# Mutating a minibinder against a bacterial decarboxylase

The target is 2-oxo-4-hydroxy-4-carboxy-5-ureidoimidazoline decarboxylase from unclassified Gammaproteobacteria.

Target sequence: MTSKLSLASLNQLDREQFIDSLDGIFEHSPWVADLVYENRPFESKAQLHQSMVETVKRSPDFQRMALICNHPELAGKEAAEGTLTDDSEKEQSGAGLNQCSAEELSQLQSLNRNYREKFEFPFVIAVSGLNKNQIIAAIESRLKNSAEVEFETSIAEIGKISMIRLNKLIED

Starting binder sequence: SKQERFEEAIDEAVEGMPNAENLKLFFKWAVREAIKKGMTDDEIRELLSLAILSYAGGFNMEKFKRALELFLSN

In silico complex, binder last:
């Protein structure tokens, strides 16, 4: 049973309940919810999301790099082994990544490897609304950027993922 | 080198985890940053411990702690 929370209910939770309710909004990163708990009450879903994004943006590079590295690669080992979180699995399936041909899978794995070799962090993109070809094109395009641009782009993409997930969790 | 020993131990600490490659990237990056910034041993322990608390299941904490001690000893 998929249930959405009202914002009012979220505002009334204690710290542990608040963090647990927001689990998965930022992949394996409960520290984001822990820090924004102090900003209650939230007046809107947008305000909650902005508070979370600003918390990430103001965090040390160490925590932001951890956030990037917590995200699973597209069509990666977690997908092949069935160990993606429910959110990540649905997101990749929605983009058709669970139905890659052997050639498409090989291409994605090579692009992921090239990305990791160049930037020394994994590729992250919000896949909602994209198909496999658009995702491949995005990796190819982003491989041309500087490491500084890609670090900032990765954080921005995580922000997009968090909004998509928050929209599924919190009532309008 | 200290860095090579740490990296070897990280490989062992994350062995079998589905996100092992990403964890290797993160911890290797963290060690390079700690060395570059001249962090004390206590600062390194605290920083890496906070990072580890973000991960569930499969992480071999005992191998990691031993490797961290070997890395910090000279």
């Amino acid at each position: 049973m998929t249930s959405k929370l009202s914002l009012a209910s979220l505002n009334q939770l204690d710290r542990e309940q608040f963090i647990d309710s927001l689990d998965g909004i930022f992949e394996h990163s409960p520290w984001v919810a822990d820090l924004v708990y102090e900003n209650r009450p939230f007046e809107s879903k947008a305000q909650l999301h902005q508070s979370m994004v600003e918390t990430v943006k103001r965090s040390p590079d160490f925590q932001r790099m951890a956030l990037i590295c917590n995200h699973p690669e597209l069509a990666g080992k977690e997908a092949a082994e069935g160990t993606l979180t429910d959110d990540s699995e649905k997101e990749q399936s929605g983009a058709g990544l669970n139905q890659c041909s052997a050639e498409e899978l090989s291409q994605l794995q090579s692009l992921n490897r090239n990305y990791r070799e160049k930037f020394e962090f994994p590729f992250v993109i919000a896949v909602s609304g994209l198909n496999k070809n658009q995702i491949i094109a995005a990796i190819e395009s982003r491989l041309k950027n500087s490491a500084e641009v890609e670090f900032e782009t990765s954080i921005a993409e995580i922000g997009k993922i968090s909004m998509i997930r928050l929209n599924k969790l919190i009532e309008d | 080198s200290k860095q090579e020993r740490f990296e070897e131990a990280i490989d062992e600490a994350v062995e079998g985890m589905p996100n092992a490659e990403n964890l290797k990237l993160f911890f290797k990056w963290a060690v390079r940053e700690a060395i570059k910034k001249g962090m004390t041993d206590d600062e390194i322990r605290e920083l890496l411990s906070l990072a580890i608390l973000s991960y569930a299941g499969g992480f071999n904490m005992e191998k990691f702690k031993r490797a961290l001690e070997l890395f910090l000893s000279n």

All structures and binding changes described here are computational predictions, and none is confirmed by experiment.

## Arg32Val, Ser54Ile and Tyr55Met

What happens when the binder takes Arg32Val in helix 2, together with Ser54Ile and Tyr55Met in helix 3?

Prediction: Computed binding goes up, and this variant becomes the parent sequence. The contacts do not explain why. Binder position 32 gives up a salt bridge to target Glu120, position 55 loses its hydrogen bond to target Asn70, and the new Ile54 makes no lasting contact.

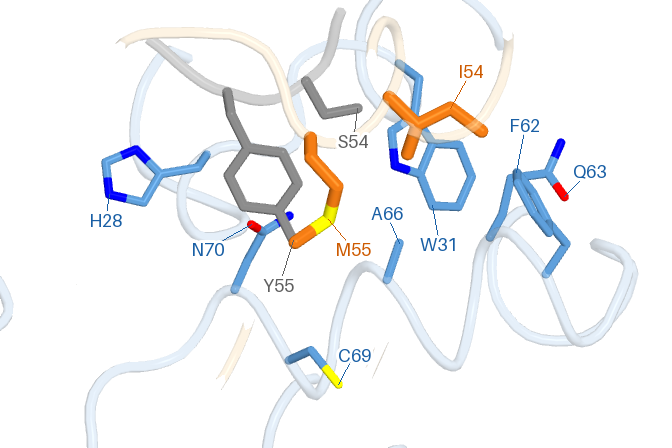
Tyr55Met and Ser54Ile with target His28, Trp31, Ala66 and Asn70; old side chains are gray, new ones orange and target residues blue. The close-ups each come from a single predicted structure, whose polar contacts are dashed; the text counts only contacts that most of the models share.

## Leu68Lys

How does helix 4 respond to the charge introduced by Leu68Lys?

Prediction: The calculation disfavors it, so the parent sequence stays. Neither side chain holds a contact with the target here, which leaves the cause unclear.

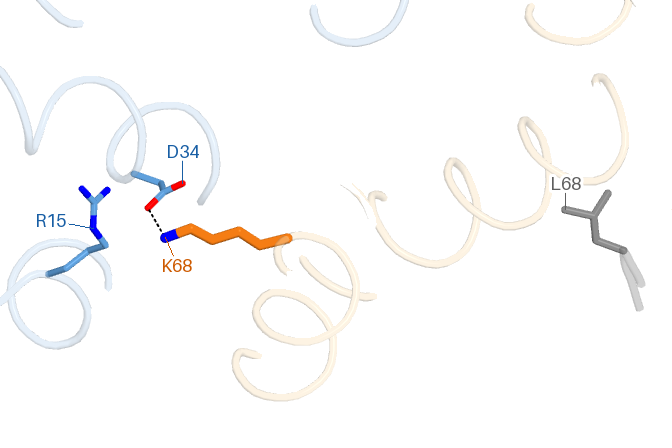
Leu68Lys, with the old binder overlaid on the new pose, beside target Arg15 and Asp34.

## Lys28Leu

What about the opposite exchange, Lys28Leu, in helix 2?

Prediction: Computed binding falls sharply, and the mutation is dropped. Binder Lys28 has no regular partner on the target, yet the variant cannot be placed reliably. Its contacts offer no explanation.

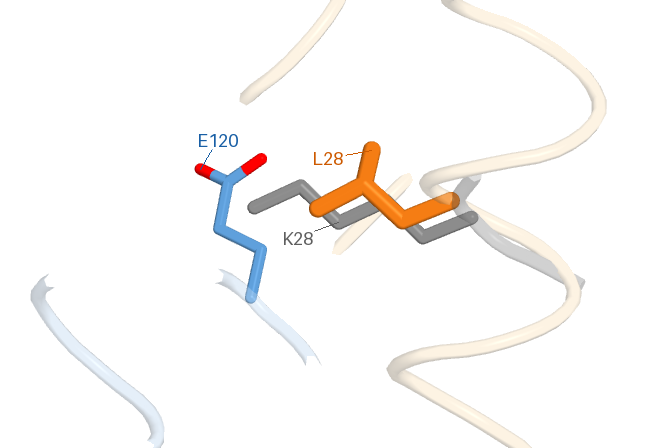
Lys28Leu, shown with target Glu120.

## Met55Tyr

What does Met55Tyr do by returning the original residue to helix 3?

Prediction: It is strongly disfavored by the calculation, and methionine stays. Binder Met55 only grazes target Ala66 and Asn70. With tyrosine the modelled complex is too uncertain to tell whether the earlier hydrogen bond returns.

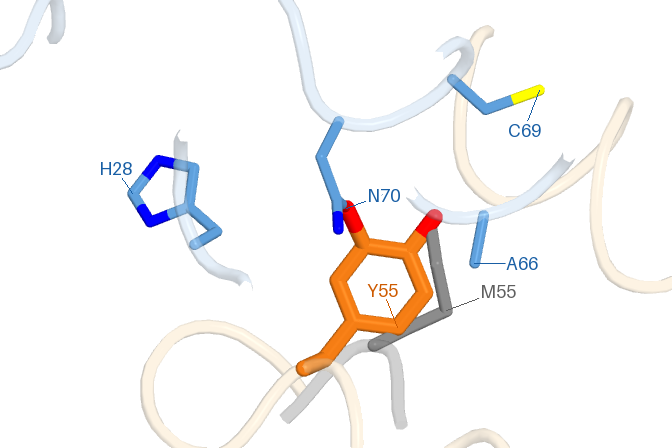
Met55Tyr near target His28, Ala66, Cys69 and Asn70.

## Ala51Leu

How does a larger hydrophobic side chain in helix 3, Ala51Leu, affect the complex?

Prediction: Predicted binding is much stronger, and this variant becomes the parent sequence. Binder Ala51 has no consistent contact, whereas Leu51 reaches target Phe62. Binder Phe64 also comes to rest against that ring. Leucine probably fills a gap and helps helices 3 and 4 bury the aromatic side chain together.

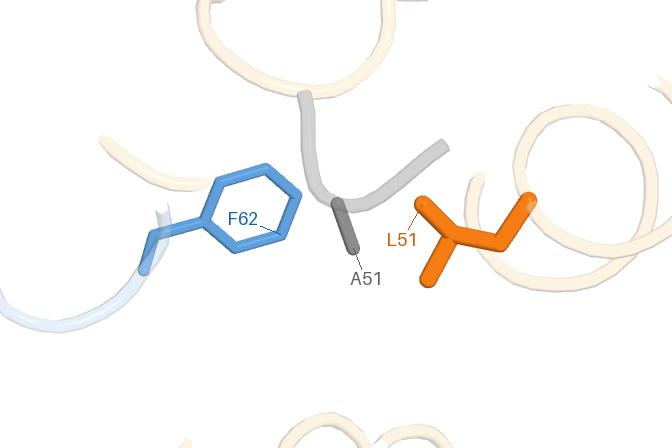
Ala51Leu beside target Phe62, with the old binder overlaid on the new pose.

## Ala67Leu

What does the same exchange do in helix 4, as Ala67Leu?

Prediction: It is predicted to diminish binding greatly, so alanine is kept. Binder Leu67 presses against target Phe62, which alanine only brushes. However, binder Leu47 and Phe64 lose that ring, and binder Pro18 leaves target Glu78. Extra bulk here seems to crowd out other contacts.

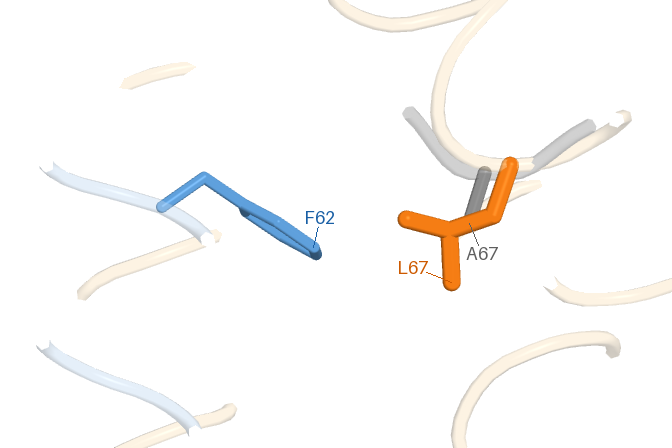
Ala67Leu beside target Phe62.

## Leu25Ile, Leu51Met and Phe59Pro

What follows from combining Leu25Ile in helix 2, Leu51Met in helix 3 and Phe59Pro in the loop after it?

Prediction: Predicted affinity is far lower, and none is retained. In the parent sequence, Leu25 meets target Arg116, Glu120 and Phe121, Leu51 meets target Phe62, and Phe59 meets target Pro30 and Trp31. The variant has no dependable binding geometry, so the damage cannot be traced to any one site.

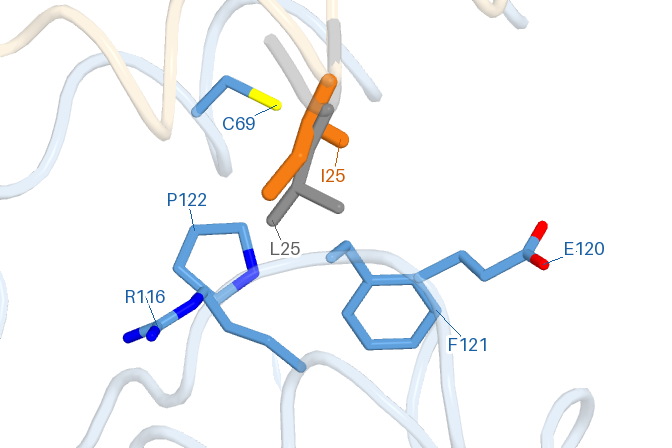
Leu25Ile among target Arg116, Glu120, Phe121 and Pro122.

## Gln3Glu, Pro18Gly and Phe59Tyr

How does Gln3Glu in helix 1 fare alongside the loop mutations Pro18Gly and Phe59Tyr?

Prediction: Computed binding goes down steeply, and the parent sequence stands. Binder position 3 stays out of the interface. Binder Pro18 lies against target Lys77 and Glu78, while glycine just skims the latter. Binder positions 59 and 61 both lose target Pro30 and Trp31. A more flexible loop or the added hydroxyl could be responsible.

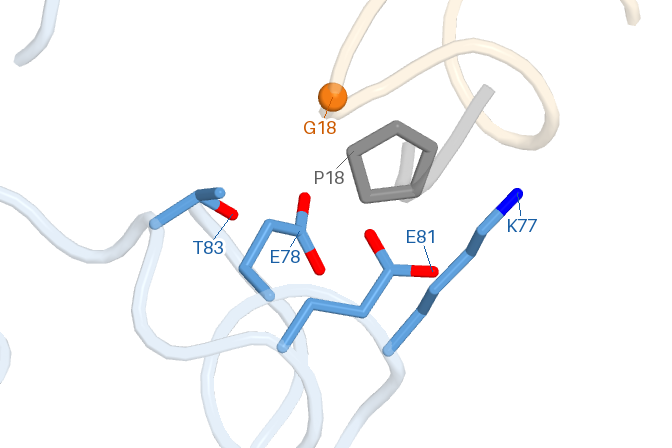
Pro18Gly near target Lys77, Glu78, Glu81 and Thr83.

## Phe26Tyr, Phe59Ile and Phe71Ile

What if three phenylalanines change at once, through Phe26Tyr in helix 2, Phe59Ile in the loop and Phe71Ile in helix 4?

Prediction: The calculation heavily disfavors the set, which is discarded. Binder Tyr26 keeps its predecessor's packing and adds a hydrogen bond to the backbone of target Phe62. But binder Ile59 misses target Pro30 and Trp31, and binder positions 64, 68 and 71 lose target Phe62. These losses may outweigh the new bond.

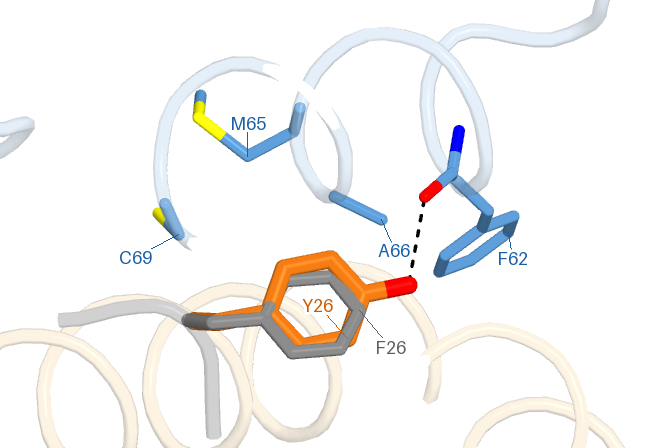
Phe26Tyr with target Phe62, Met65, Ala66 and Cys69.

## Met55Tyr with Leu51

What does Met55Tyr do in a binder that carries Leu51?

Prediction: This time it is predicted to boost binding, and it joins the parent sequence. Binder Tyr55 packs against and hydrogen-bonds to target Asn70, which methionine hardly reaches. Binder Asn19 gains hydrogen bonds to target Cys69 and Glu78, although some other contacts lapse.

Only Ala51Leu separates this background from the one in which tyrosine was disfavored. Leucine may settle the binder so that the tyrosine hydroxyl can meet the target's amide.

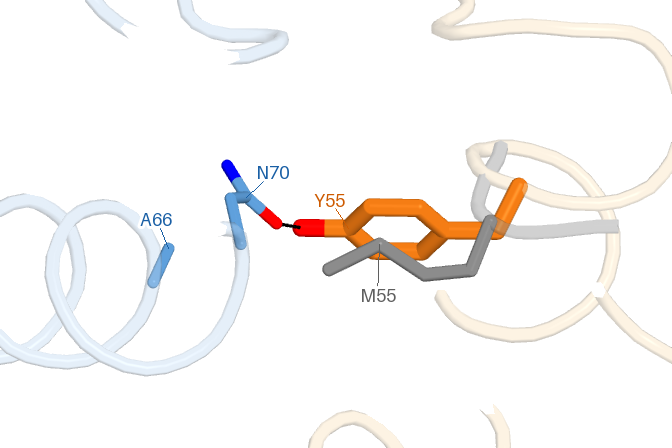
Met55Tyr beside target Ala66 and Asn70.

## Met61Trp, Ala67Phe and Phe71Met

How does helix 4 perform with Met61Trp, Ala67Phe and Phe71Met?

Prediction: Predicted binding is weaker, and the variant is set aside. Each mutated position keeps its partners: target Pro30, Trp31 and Asp34 for 61, and target Phe62 for 67 and 71. Elsewhere binder Leu72 gains target Phe62 while binder Phe26 and Leu51 lose it, suggesting a poorer fit around the ring.

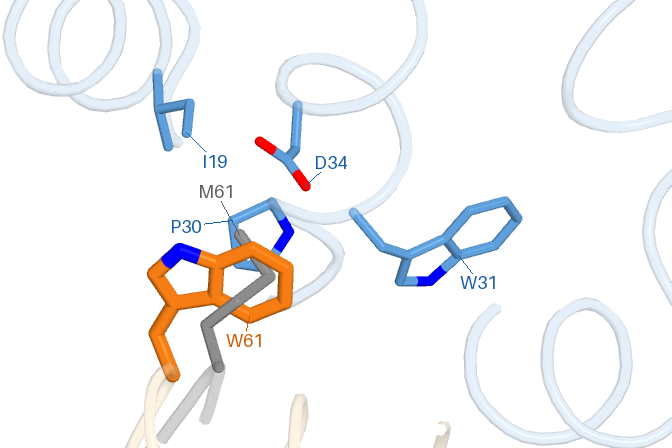
Met61Trp with target Ile19, Pro30, Trp31 and Asp34.

## Phe26Leu

What is the effect of trading a ring for a branched chain in helix 2, with Phe26Leu?

Prediction: Computed binding goes down, so phenylalanine remains. Binder Leu26 still touches target Met65, Ala66 and Cys69 but no longer target Phe62. The smaller side chain apparently cannot span the whole patch.

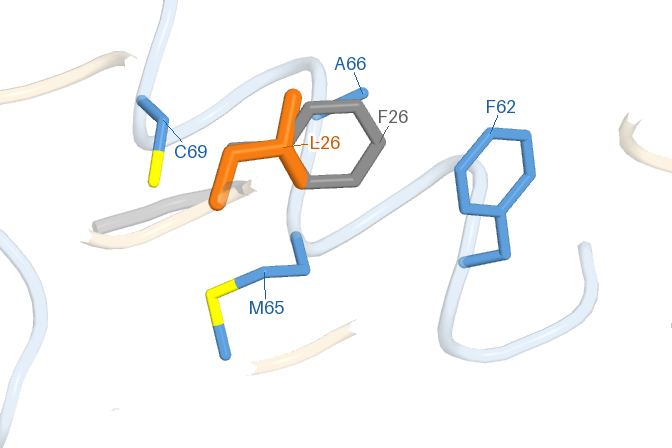
Phe26Leu with target Phe62, Met65, Ala66 and Cys69.

## Glu21Asp, Leu25His and Lys65Leu

What comes of Glu21Asp and Leu25His in helix 2, plus Lys65Leu in helix 4?

Prediction: Predicted affinity is much lower, and the parent sequence is unchanged. Salt bridges vanish between binder position 21 and target Lys77, and between binder position 65 and target Asp34. Binder His25 keeps target Arg116 and Glu120 but loses target Phe121. A shorter acid, a missing charge and a more polar packing residue could each contribute.

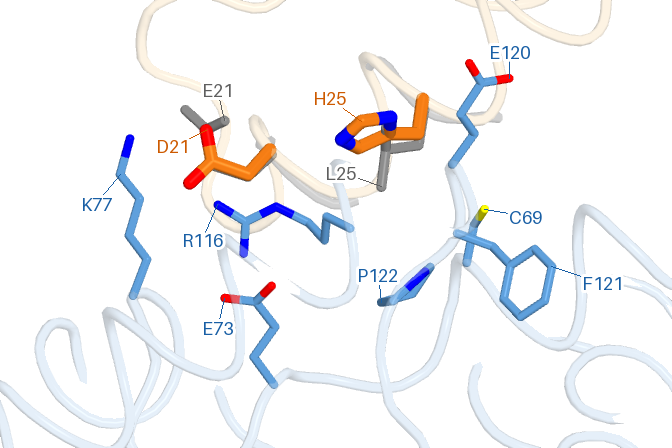
Leu25His and Glu21Asp near target Lys77, Arg116, Glu120 and Phe121.

## Phe26Ile

How does Phe26Ile, which branches next to the backbone, compare with the parent sequence?

Prediction: Predicted binding is far weaker, and the mutation is rejected. Like leucine, isoleucine loses target Phe62. The binder also shifts, and its Asn19 and Asn22 lose hydrogen bonds to target Cys69, Glu78 and His71. That wider disruption may explain the larger penalty.

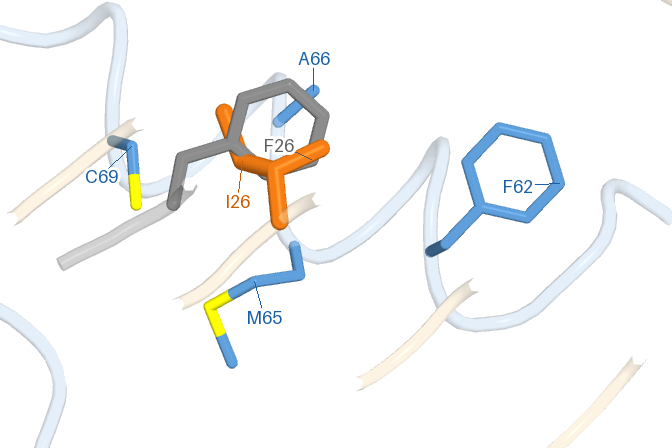
Phe26Ile with target Phe62, Met65, Ala66 and Cys69.

## Leu68Lys with Leu51 and Tyr55

What does Leu68Lys do in the current parent sequence?

Prediction: Computed binding is about the same, and leucine stays. Either residue now lies against target Phe62 and Gln63. Lysine's hydrocarbon stem can plausibly stand in for leucine in this arrangement, although the same mutation was disfavored in the earlier background.

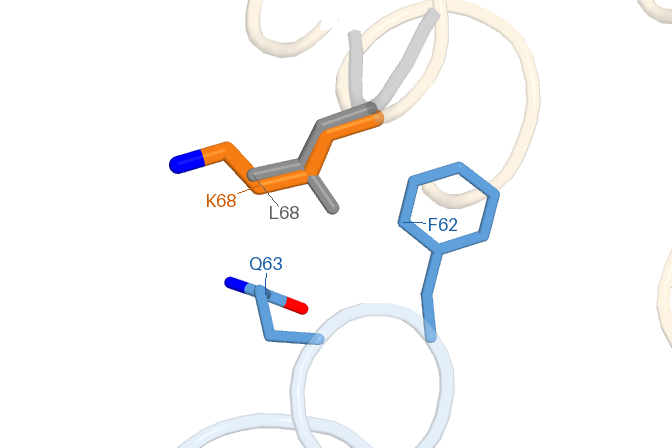
Leu68Lys beside target Phe62 and Gln63.

## Glu21Asp, Trp29Phe and Ala67Arg

Where do Glu21Asp and Trp29Phe in helix 2 lead when joined by Ala67Arg in helix 4?

Prediction: Together they are predicted to diminish binding severely, and none is carried forward. Binder Asp21 pairs with target Arg116 in place of Lys77 and sits near the like-charged target Glu73. Binder Phe29 retains target Asp61, Phe62 and Met65, while binder Arg67 loses target Phe62. The binder shifts, breaking the hydrogen bond from its Tyr55 to target Asn70. Repulsion and crowding are both possible causes.

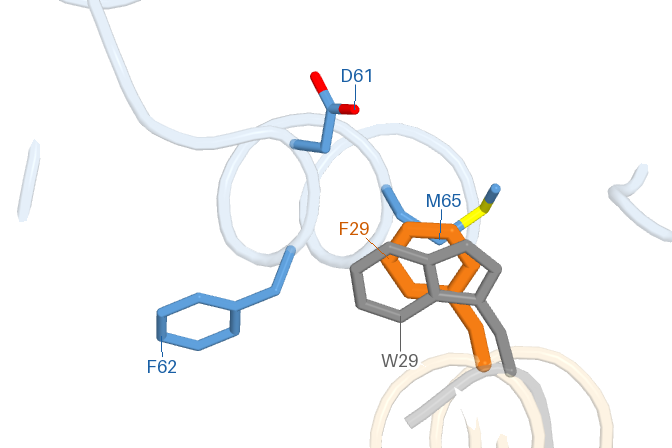
Trp29Phe with target Asp61, Phe62 and Met65.

## Phe64Val

What happens when Phe64Val puts a smaller hydrophobic residue in helix 4?

Prediction: Computed binding drops a long way, so phenylalanine is retained. Binder Phe64 touches target Trp31, Phe62, Gln63 and Ala66, and valine holds none of them. The ring's reach probably lets it bridge these separate stretches of the target.

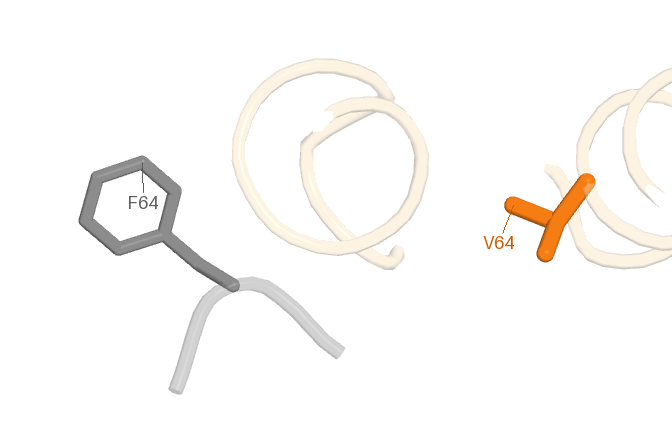
Phe64Val, with the old binder overlaid on the new pose and no target residue near enough to draw.

## Phe59Tyr, Phe64Leu and Lys65Val

How does the binder respond to Phe59Tyr in the loop, with Phe64Leu and Lys65Val in helix 4?

Prediction: The calculation strongly disfavors this variant, and it is not kept. The mutations alter the ring facing target His28 and Pro30, replace the bridging ring at binder position 64, and remove the charge paired with target Asp34. No reliable placement emerges, and their separate effects are unknown.

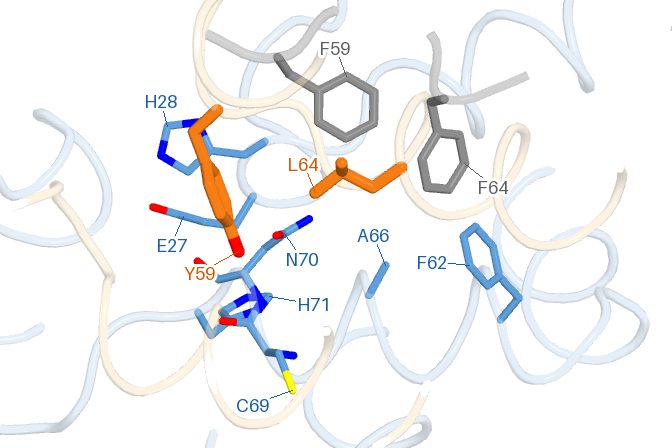
Phe64Leu and Phe59Tyr, with the variant overlaid on the earlier design's pose, near target His28, Phe62, Ala66 and Asn70.

## What does this target want from a binder?

The best design carries Arg32Val, Ala51Leu and Ser54Ile, with Tyr55 restored. Its predicted binding is far stronger than that of the starting binder, and its interface is modelled with confidence.

Final binder sequence: SKQERFEEAIDEAVEGMPNAENLKLFFKWAVVEAIKKGMTDDEIRELLSLLILIYAGGFNMEKFKRALELFLSN

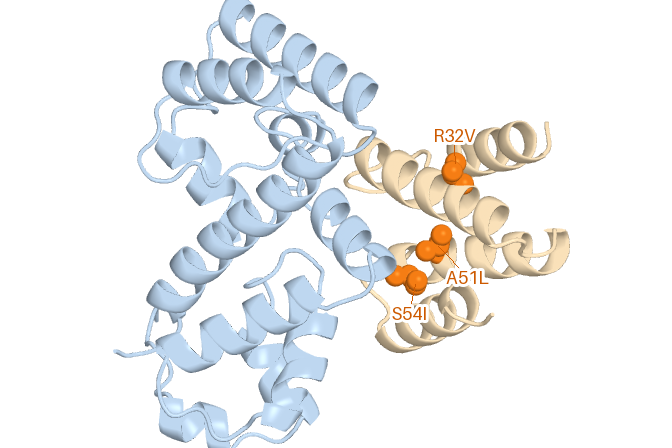
The final complex, with the target pale blue, the binder pale orange and side chains that differ from the start as orange spheres.

The predictions favor a closely fitted hydrophobic enclosure for target Phe62, formed by binder Phe26, Trp29, Leu47, Leu51, Phe64, Ala67, Leu68 and Phe71. Single mutations give the clearest guidance: leucine over alanine at 51, phenylalanine over the aliphatic residues tried at 26 and 64, and a small residue at 67. Position 68 accepts lysine in the final background.

Around this core, the calculation favors binder Tyr55 bonded to target Asn70, provided binder Leu51 is present. The favored design also has hydrogen bonds from its Asn19 and Asn22 to the target backbone, and salt bridges from its Glu21 and Lys65 to target Lys77 and Asp34. Hydrophobic binder Leu25 covers target Phe121, while binder Phe59 and Met61 cover the region around target Pro30. These outer positions were never changed singly, so their individual value is less certain.

The predictions argue against shrinking the central rings, adding bulk at binder position 67, or making the Lys28Leu mutation, even though that lysine has no steady contact. They also favor revisiting a rejected mutation once the surrounding packing has changed.